Q: The target is a DUF507 domain-containing protein from Clostridiaceae.

Target sequence: MDVESNSILINKDILEKVKTDVNKIKILSNEEEIKVIADEILLILEKRDLTTGKKIVEMTILDRIKQKMKDTTDKDLNVKLYILYRKLEDKKISEDEALRLFEIYVNSEYTEGYI

Starting binder sequence: SGLSEDEQDELHDKYLLGYGKNWDKIVRKLKKGKISKKQANKELLKLMKYYVKKMKKNLDKDYVKDRMKYFKEDYKEYLRKLRQ

Predicted starting complex, target first:
Amino acid sequence: MDVESNSILINKDILEKVKTDVNKIKILSNEEEIKVIADEILLILEKRDLTTGKKIVEMTILDRIKQKMKDTTDKDLNVKLYILYRKLEDKKISEDEALRLFEIYVNSEYTEGYI
Amino acid sequence: SGLSEDEQDELHDKYLLGYGKNWDKIVRKLKKGKISKKQANKELLKLMKYYVKKMKKNLDKDYVKDRMKYFKEDYKEYLRKLRQ
Repeated sequence: MDVESNSILINKDILEKVKTDVNKIKILSNEEEIKVIADEILLILEKRDLTTGKKIVEMTILDRIKQKMKDTTDKDLNVKLYILYRKLEDKKISEDEALRLFEIYVNSEYTEGYI
Repeated sequence: SGLSEDEQDELHDKYLLGYGKNWDKIVRKLKKGKISKKQANKELLKLMKYYVKKMKKNLDKDYVKDRMKYFKEDYKEYLRKLRQ
């Protein structure tokens, strides 16, 4: 049975507590980087399909960039992420610099219905 | 050709950024109902051909080949998502 590798059952009360605590972290922090991370966690938790069991695991910045390129419908963002990916892969920028740019670009994403 | 690797990266990135912005303009026209899906696909293909032409004209053959390989796979996936 392959339930552990592909599926996680989470108690609803625990999930809601995690969402509440992440939202508190967002509100209490003066660091924009922390606020962006908190928003990403909240989006993952809200869009998560518990039956799919998607892993929320350690991802390198390269993996995060590549995944976002696949997920976004914003082509301007897709292009910016590809350029960032290439520069990071070629070691022309540091991982810290790539992370900062990644977060800036993603926060500017145009989505359907966004105002 | 005479361009360094860094010079080719810079020029390619400039073309690619322009391509991305113009792609989004076309998609926004479609979503606003200003053009049909058939017309949007035609304009997107024309835009892609223009980008490829610019790369082939101004960048080294081996550089273009390498960039097209990576771009082609990501682009196919993006087109699939757009058609949904």

A: All structures and effects described here are computed, not measured in experiments.

Q: What does the first step, D24N in the binder's first helix, do?

A: Predicted binding is stronger, and this becomes the parent sequence. The aspartate sits close to the target's D74, which is also negative. Asparagine is similar in size but neutral, and hydrogen bonds to D74 while keeping a bond to the backbone of target K75. Trading repulsion for a hydrogen bond probably explains the gain.

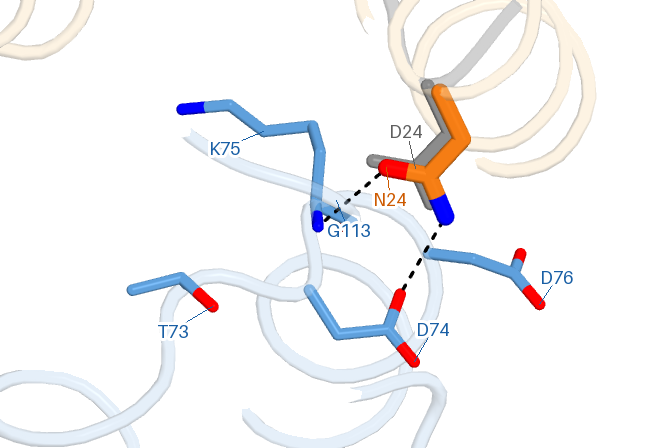
D24N near target D74, K75 and D76, with the old side chain gray, the new one orange and target residues blue. Throughout, dashed lines are the polar contacts of just the one model drawn; some don't hold up in repeat predictions, and the text doesn't count them.

Q: What about G20A, M48A and R67M together?

A: They weaken predicted binding and are dropped. G20 only grazes target K75, D76 and V79, whereas alanine presses against K75 and V79. M67 removes a positive charge near target R86, and position 48 makes no lasting contact. Binder D6 and D13 lose their salt bridges, perhaps because alanine nudges the helix, but no replacement is isolated.

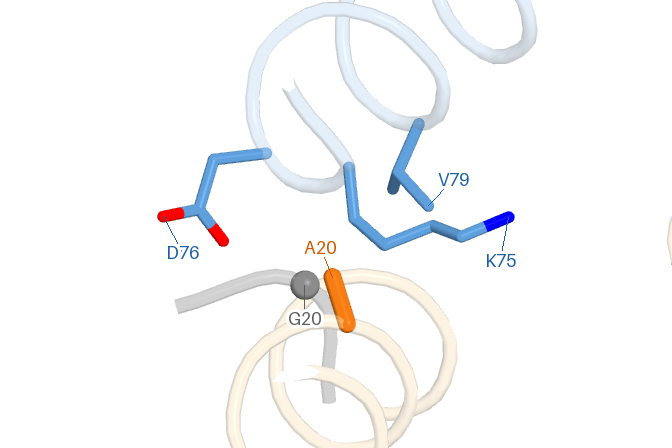
G20A beside target K75, D76 and V79.

Q: And L17F, in the first helix?

A: It is predicted to be very damaging, so leucine stays. Both side chains lie against target V79, K80 and I83, but binder D6 loses its salt bridge to target K92. The bulkier ring may shift how the helix sits.

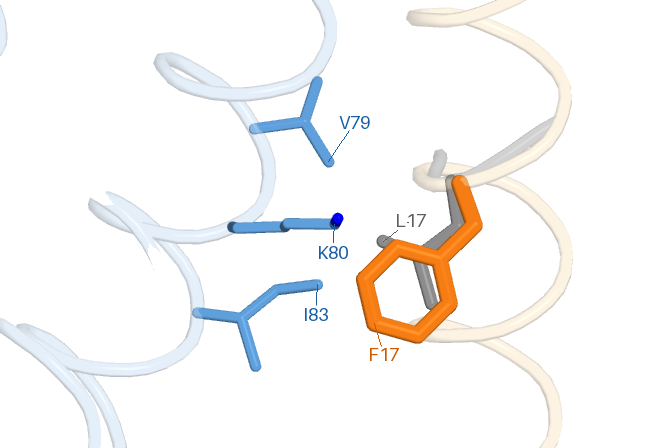
L17F with target V79, K80 and I83.

Q: How do R28I, Y50K and E73D fare?

A: The set is predicted to be advantageous and joins the parent sequence. Isoleucine rests on target Y110, as arginine does, while positions 50 and 73 have no stable contact. A nonpolar side chain may suit that aromatic ring, but the contacts do not show which replacement helps.

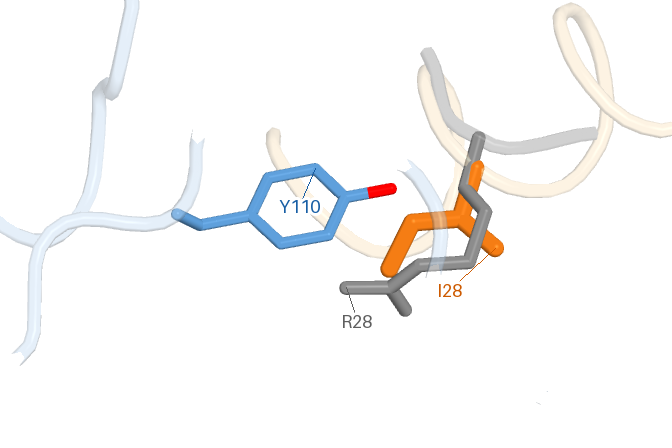
R28I next to target Y110.

Q: What follows from E77M, in the third helix?

A: Predicted binding is weaker, and E77 is retained. Neither side chain engages the target, and binder R67 even gains a hydrogen bond to target Y82, so the contacts leave the loss unexplained.

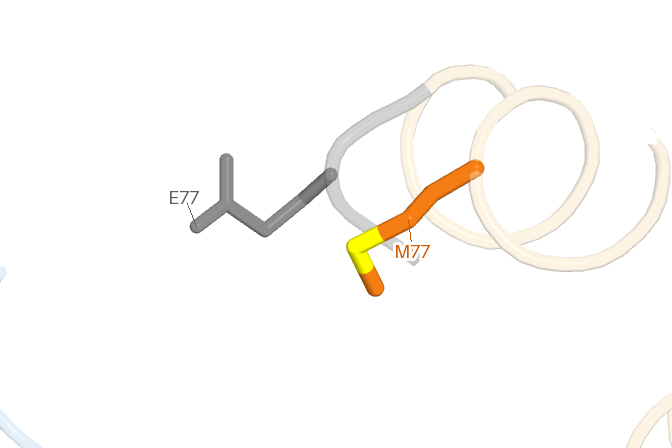
E77M, with the old binder laid onto the new pose and no target residue close enough to draw.

Q: What happens with G2K, E10K and K54E?

A: They are predicted to be tolerated, with little change, and are not carried forward. None of these positions holds a contact before or after, which may be why even charge reversals matter little.

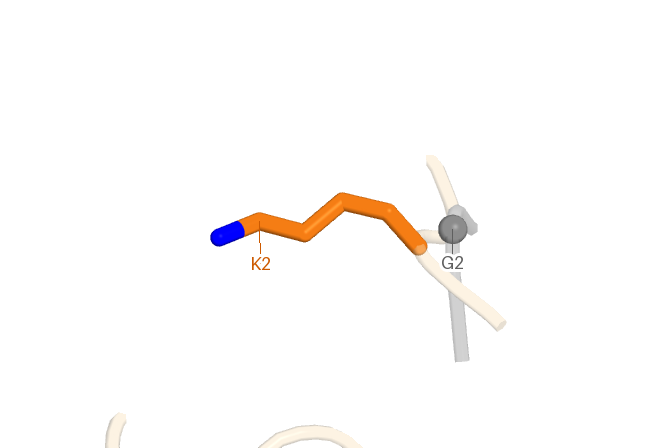
G2K, with no target residue close enough to draw.

Q: What about D13E, G20D and N24H, all in the first helix?

A: Predicted binding is far weaker, and the parent sequence stands. No reliable pose emerges, so the new contacts are unknown. In the parent, D13 pairs with target R86, N24 bonds to target D74 and K75, and G20 lies near target D76, which could repel an added aspartate. Any of the three could be responsible.

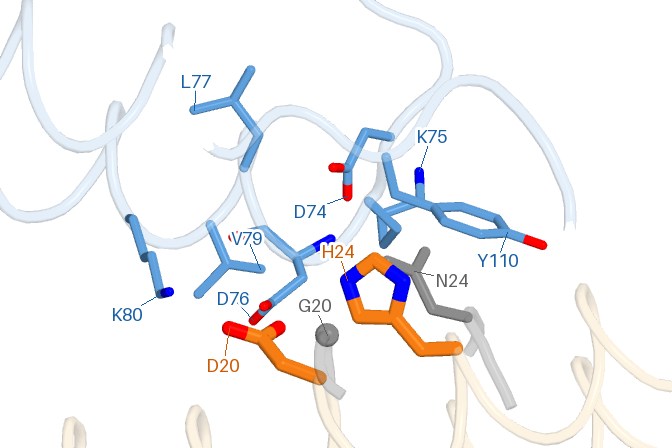
N24H and G20D laid onto the earlier design's pose, near target D74, K75, D76, V79 and Y110.

Q: And L17Y with K31R and K32W?

A: This step is predicted to be severely damaging and is discarded. The binder cannot be placed with confidence. In the parent, L17 touches target I83, K31 brushes target Y110 and E112, and K32 has no regular partner. The L17F result makes the ring at 17 a suspect, though not a proven cause.

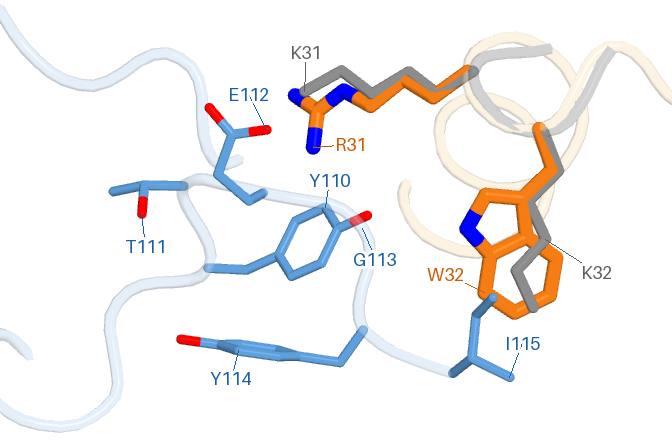
K31R and K32W laid onto the earlier design's pose, near target Y110 through I115.

Q: What do Y19L, K31T and Y70H do?

A: Predicted binding is much weaker, so none is kept. Leucine loses the contact Y19 makes with target V79. Histidine at 70, in the third helix, still meets target Y82 but lacks the tyrosine's hydrogen bond to target N78. Binder T31 and V27 pick up target G113 and I115, apparently too little to compensate.

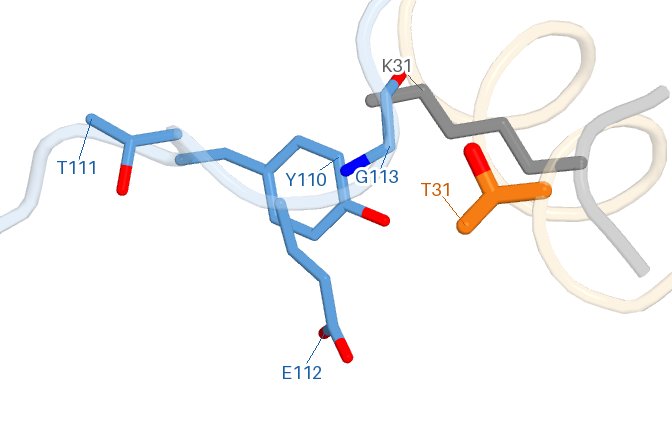
K31T near target Y110, T111, E112 and G113.

Q: How about D9S, H12Y and L17K?

A: Together they are predicted to be damaging and are set aside. Y12 gains a hydrogen bond to target Y82 and fuller contact with Y82 and R86. However, serine gives up D9's salt bridge to target K92, lysine brings a charge next to the nonpolar target I83, and binder L16 loses target V79. These costs may outweigh the gain.

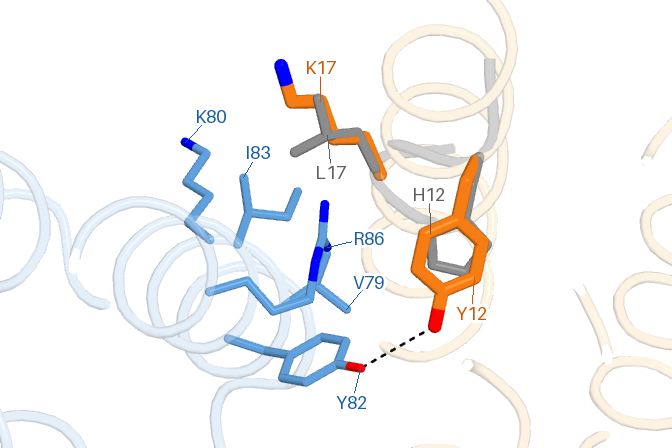
L17K and H12Y with target V79, K80, Y82, I83 and R86.

Q: What is the effect of L16R?

A: Far weaker binding is predicted, and L16 remains. Leucine nestles among target V79, Y82 and I83, while arginine reaches only the first two. Binder D9 also loses its salt bridge to target K92, and binder Y70 its bond to target N78. A long, charged side chain seems ill suited to this hydrophobic patch.

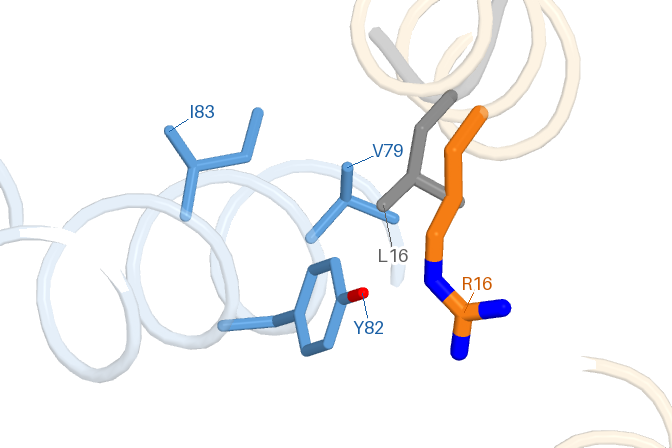
L16R against target V79, Y82 and I83.

Q: And N24Q?

A: It weakens predicted binding, so asparagine stays. Glutamine keeps the bond to the target's K75 backbone and touches D74 and D76, but no longer hydrogen bonds to D74. One extra carbon probably puts the amide out of position.

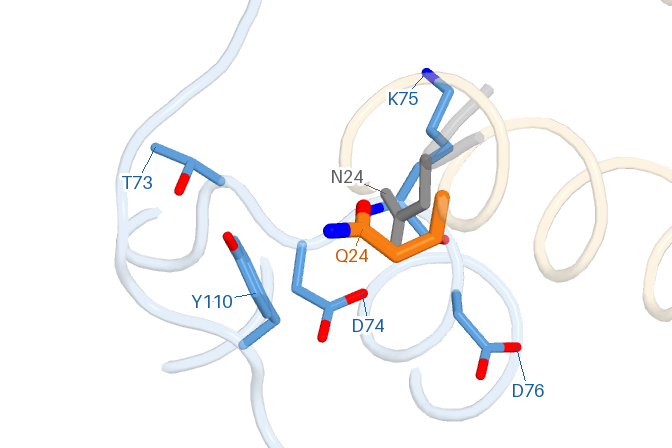
N24Q near target D74, K75 and D76.

Q: What about K21N, in the first helix?

A: This replacement is predicted to be damaging and is not adopted. Both residues only skim target D76. Lysine may offer a longer-range attraction to that acid, though the contacts show no difference.

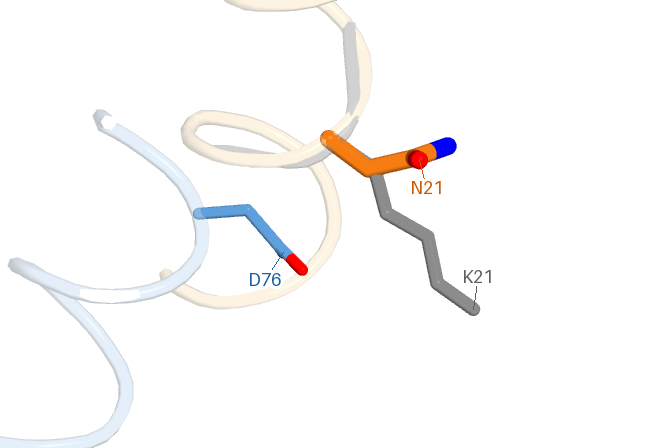
K21N near target D76.

Q: How do D6Y, D13E and N24Y turn out?

A: Predicted binding is far weaker, leaving the parent sequence unchanged. Y6 forfeits the salt bridge to target K92, and the longer E13 pairs with target K87 instead of R86. Y24 abandons the hydrogen bonds to target D74 and K75 and leans on Y110. Several polar anchors change at once, so the blame cannot be divided.

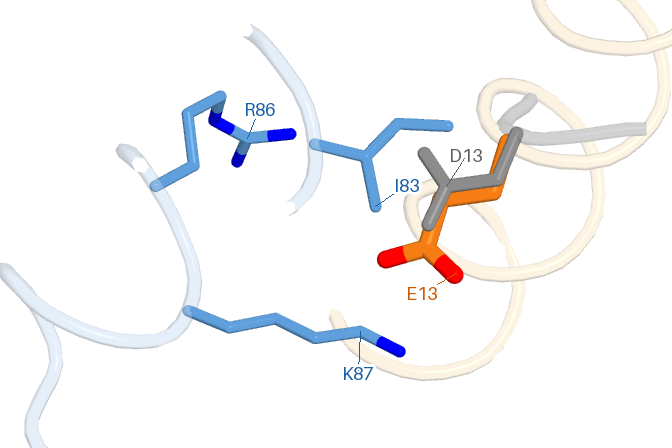
D13E with target I83, R86 and K87.

Q: And N24F alone?

A: It is predicted to be damaging, and N24 is kept. The ring lies against target Y110 but cannot make asparagine's side-chain hydrogen bonds. Binder K21, W23 and V27 gain contacts, while D9 loses its salt bridge to target K92. The added packing seems not to repay the lost polar bonds.

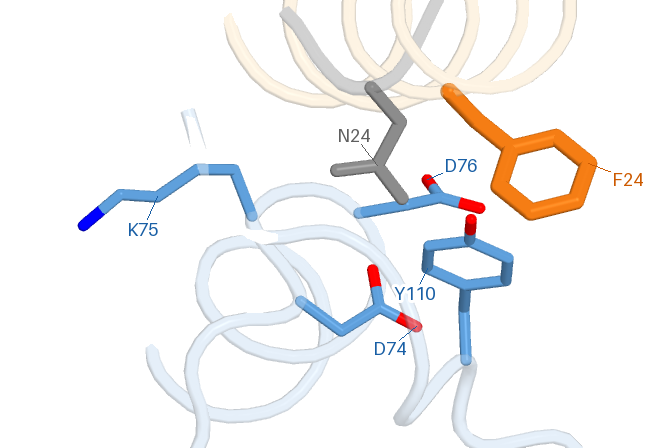
N24F near target D74, K75, D76 and Y110.

Q: What comes of G18A, N41E and Y51F?

A: Predicted binding is stronger, and all three enter the parent sequence. None contacts the target consistently, yet binder Y78 now bonds to the backbone of target T72 and touches T73 and K75, while binder Y70 loses its bond to target N78. The effect is probably indirect. Alanine favors helices more than glycine does, but no single replacement can be credited.

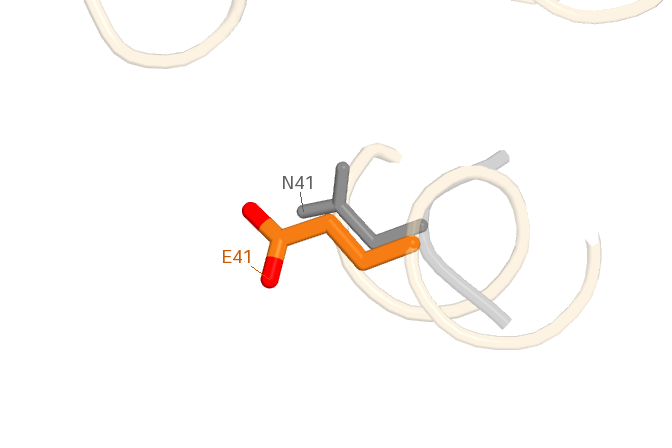
N41E, with no target residue close enough to draw.

Q: What does G20Q do?

A: It is predicted to be highly damaging, so glycine stays. No dependable pose is found. G20 faces target K75, D76 and V79, and there may be little room for a side chain, consistent with the losses in the steps containing G20A and G20D.

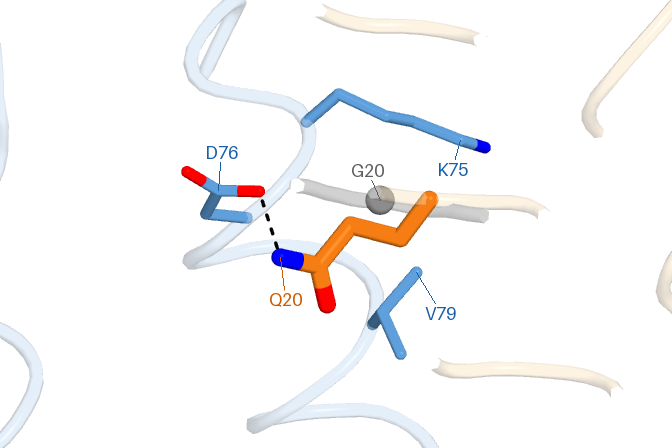
G20Q beside target K75, D76 and V79.

Q: And D9E, L16M and L17K?

A: Predicted binding is much weaker, and the set is rejected. E9 forms its salt bridge with target K92 instead of R86 and stays near the like-charged target D90. M16 loses target I83, and K17 places a charge beside it. Disturbing both leucines is a plausible cause, though not an isolated one.

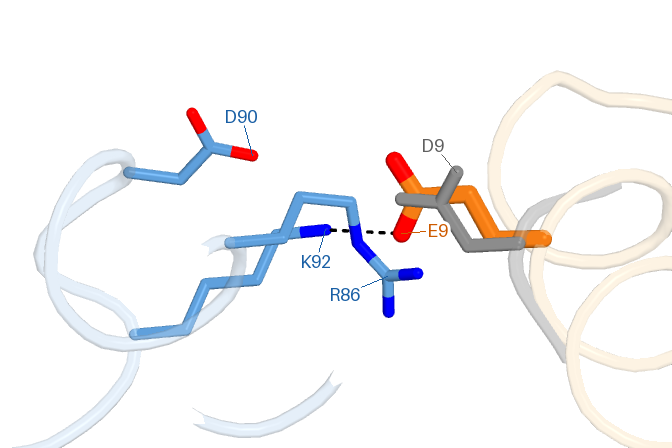
D9E with target R86, D90 and K92.

Q: Which design is best overall?

A: It carries G18A, D24N, R28I, N41E, Y50K, Y51F and E73D. Its predicted binding is far stronger than the starting binder's, and its interface is modelled with confidence.

Final binder sequence: SGLSEDEQDELHDKYLLAYGKNWNKIVIKLKKGKISKKQAEKELLKLMKKFVKKMKKNLDKDYVKDRMKYFKDDYKEYLRKLRQ

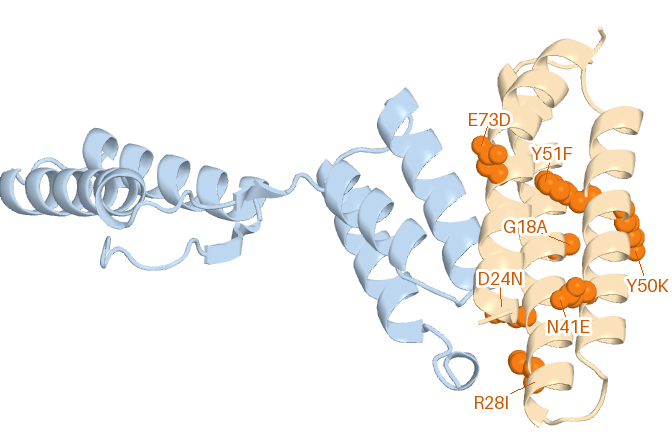
The final complex, with the target pale blue, the binder pale orange and side chains that differ from the start as orange spheres.

Q: What does this target want from a binder?

A: The predictions favor a first helix with leucines at 16 and 17 covering the target's V79, Y82 and I83 patch. Aspartates at 6, 9 and 13 meet target K92 and R86, although they are only varied in combinations. Farther along, the favored residues are glycine at 20, lysine at 21 and asparagine at 24, whose short, neutral amide bonds to target D74 and the K75 backbone.

Binder Y19 and W23 rest on target K75, and I28 on target Y110. From the third helix, Y70 and F71 meet target Y82, D74 pairs with target K75, and Y78 and K81 bond to the target backbone around T72.

The predictions disfavor arginine at 16, an aromatic ring at 17, a side chain such as glutamine at 20, and an acid, longer amide or ring at 24. Positions without direct contacts also deserve care, since losing E77 weakens predicted binding.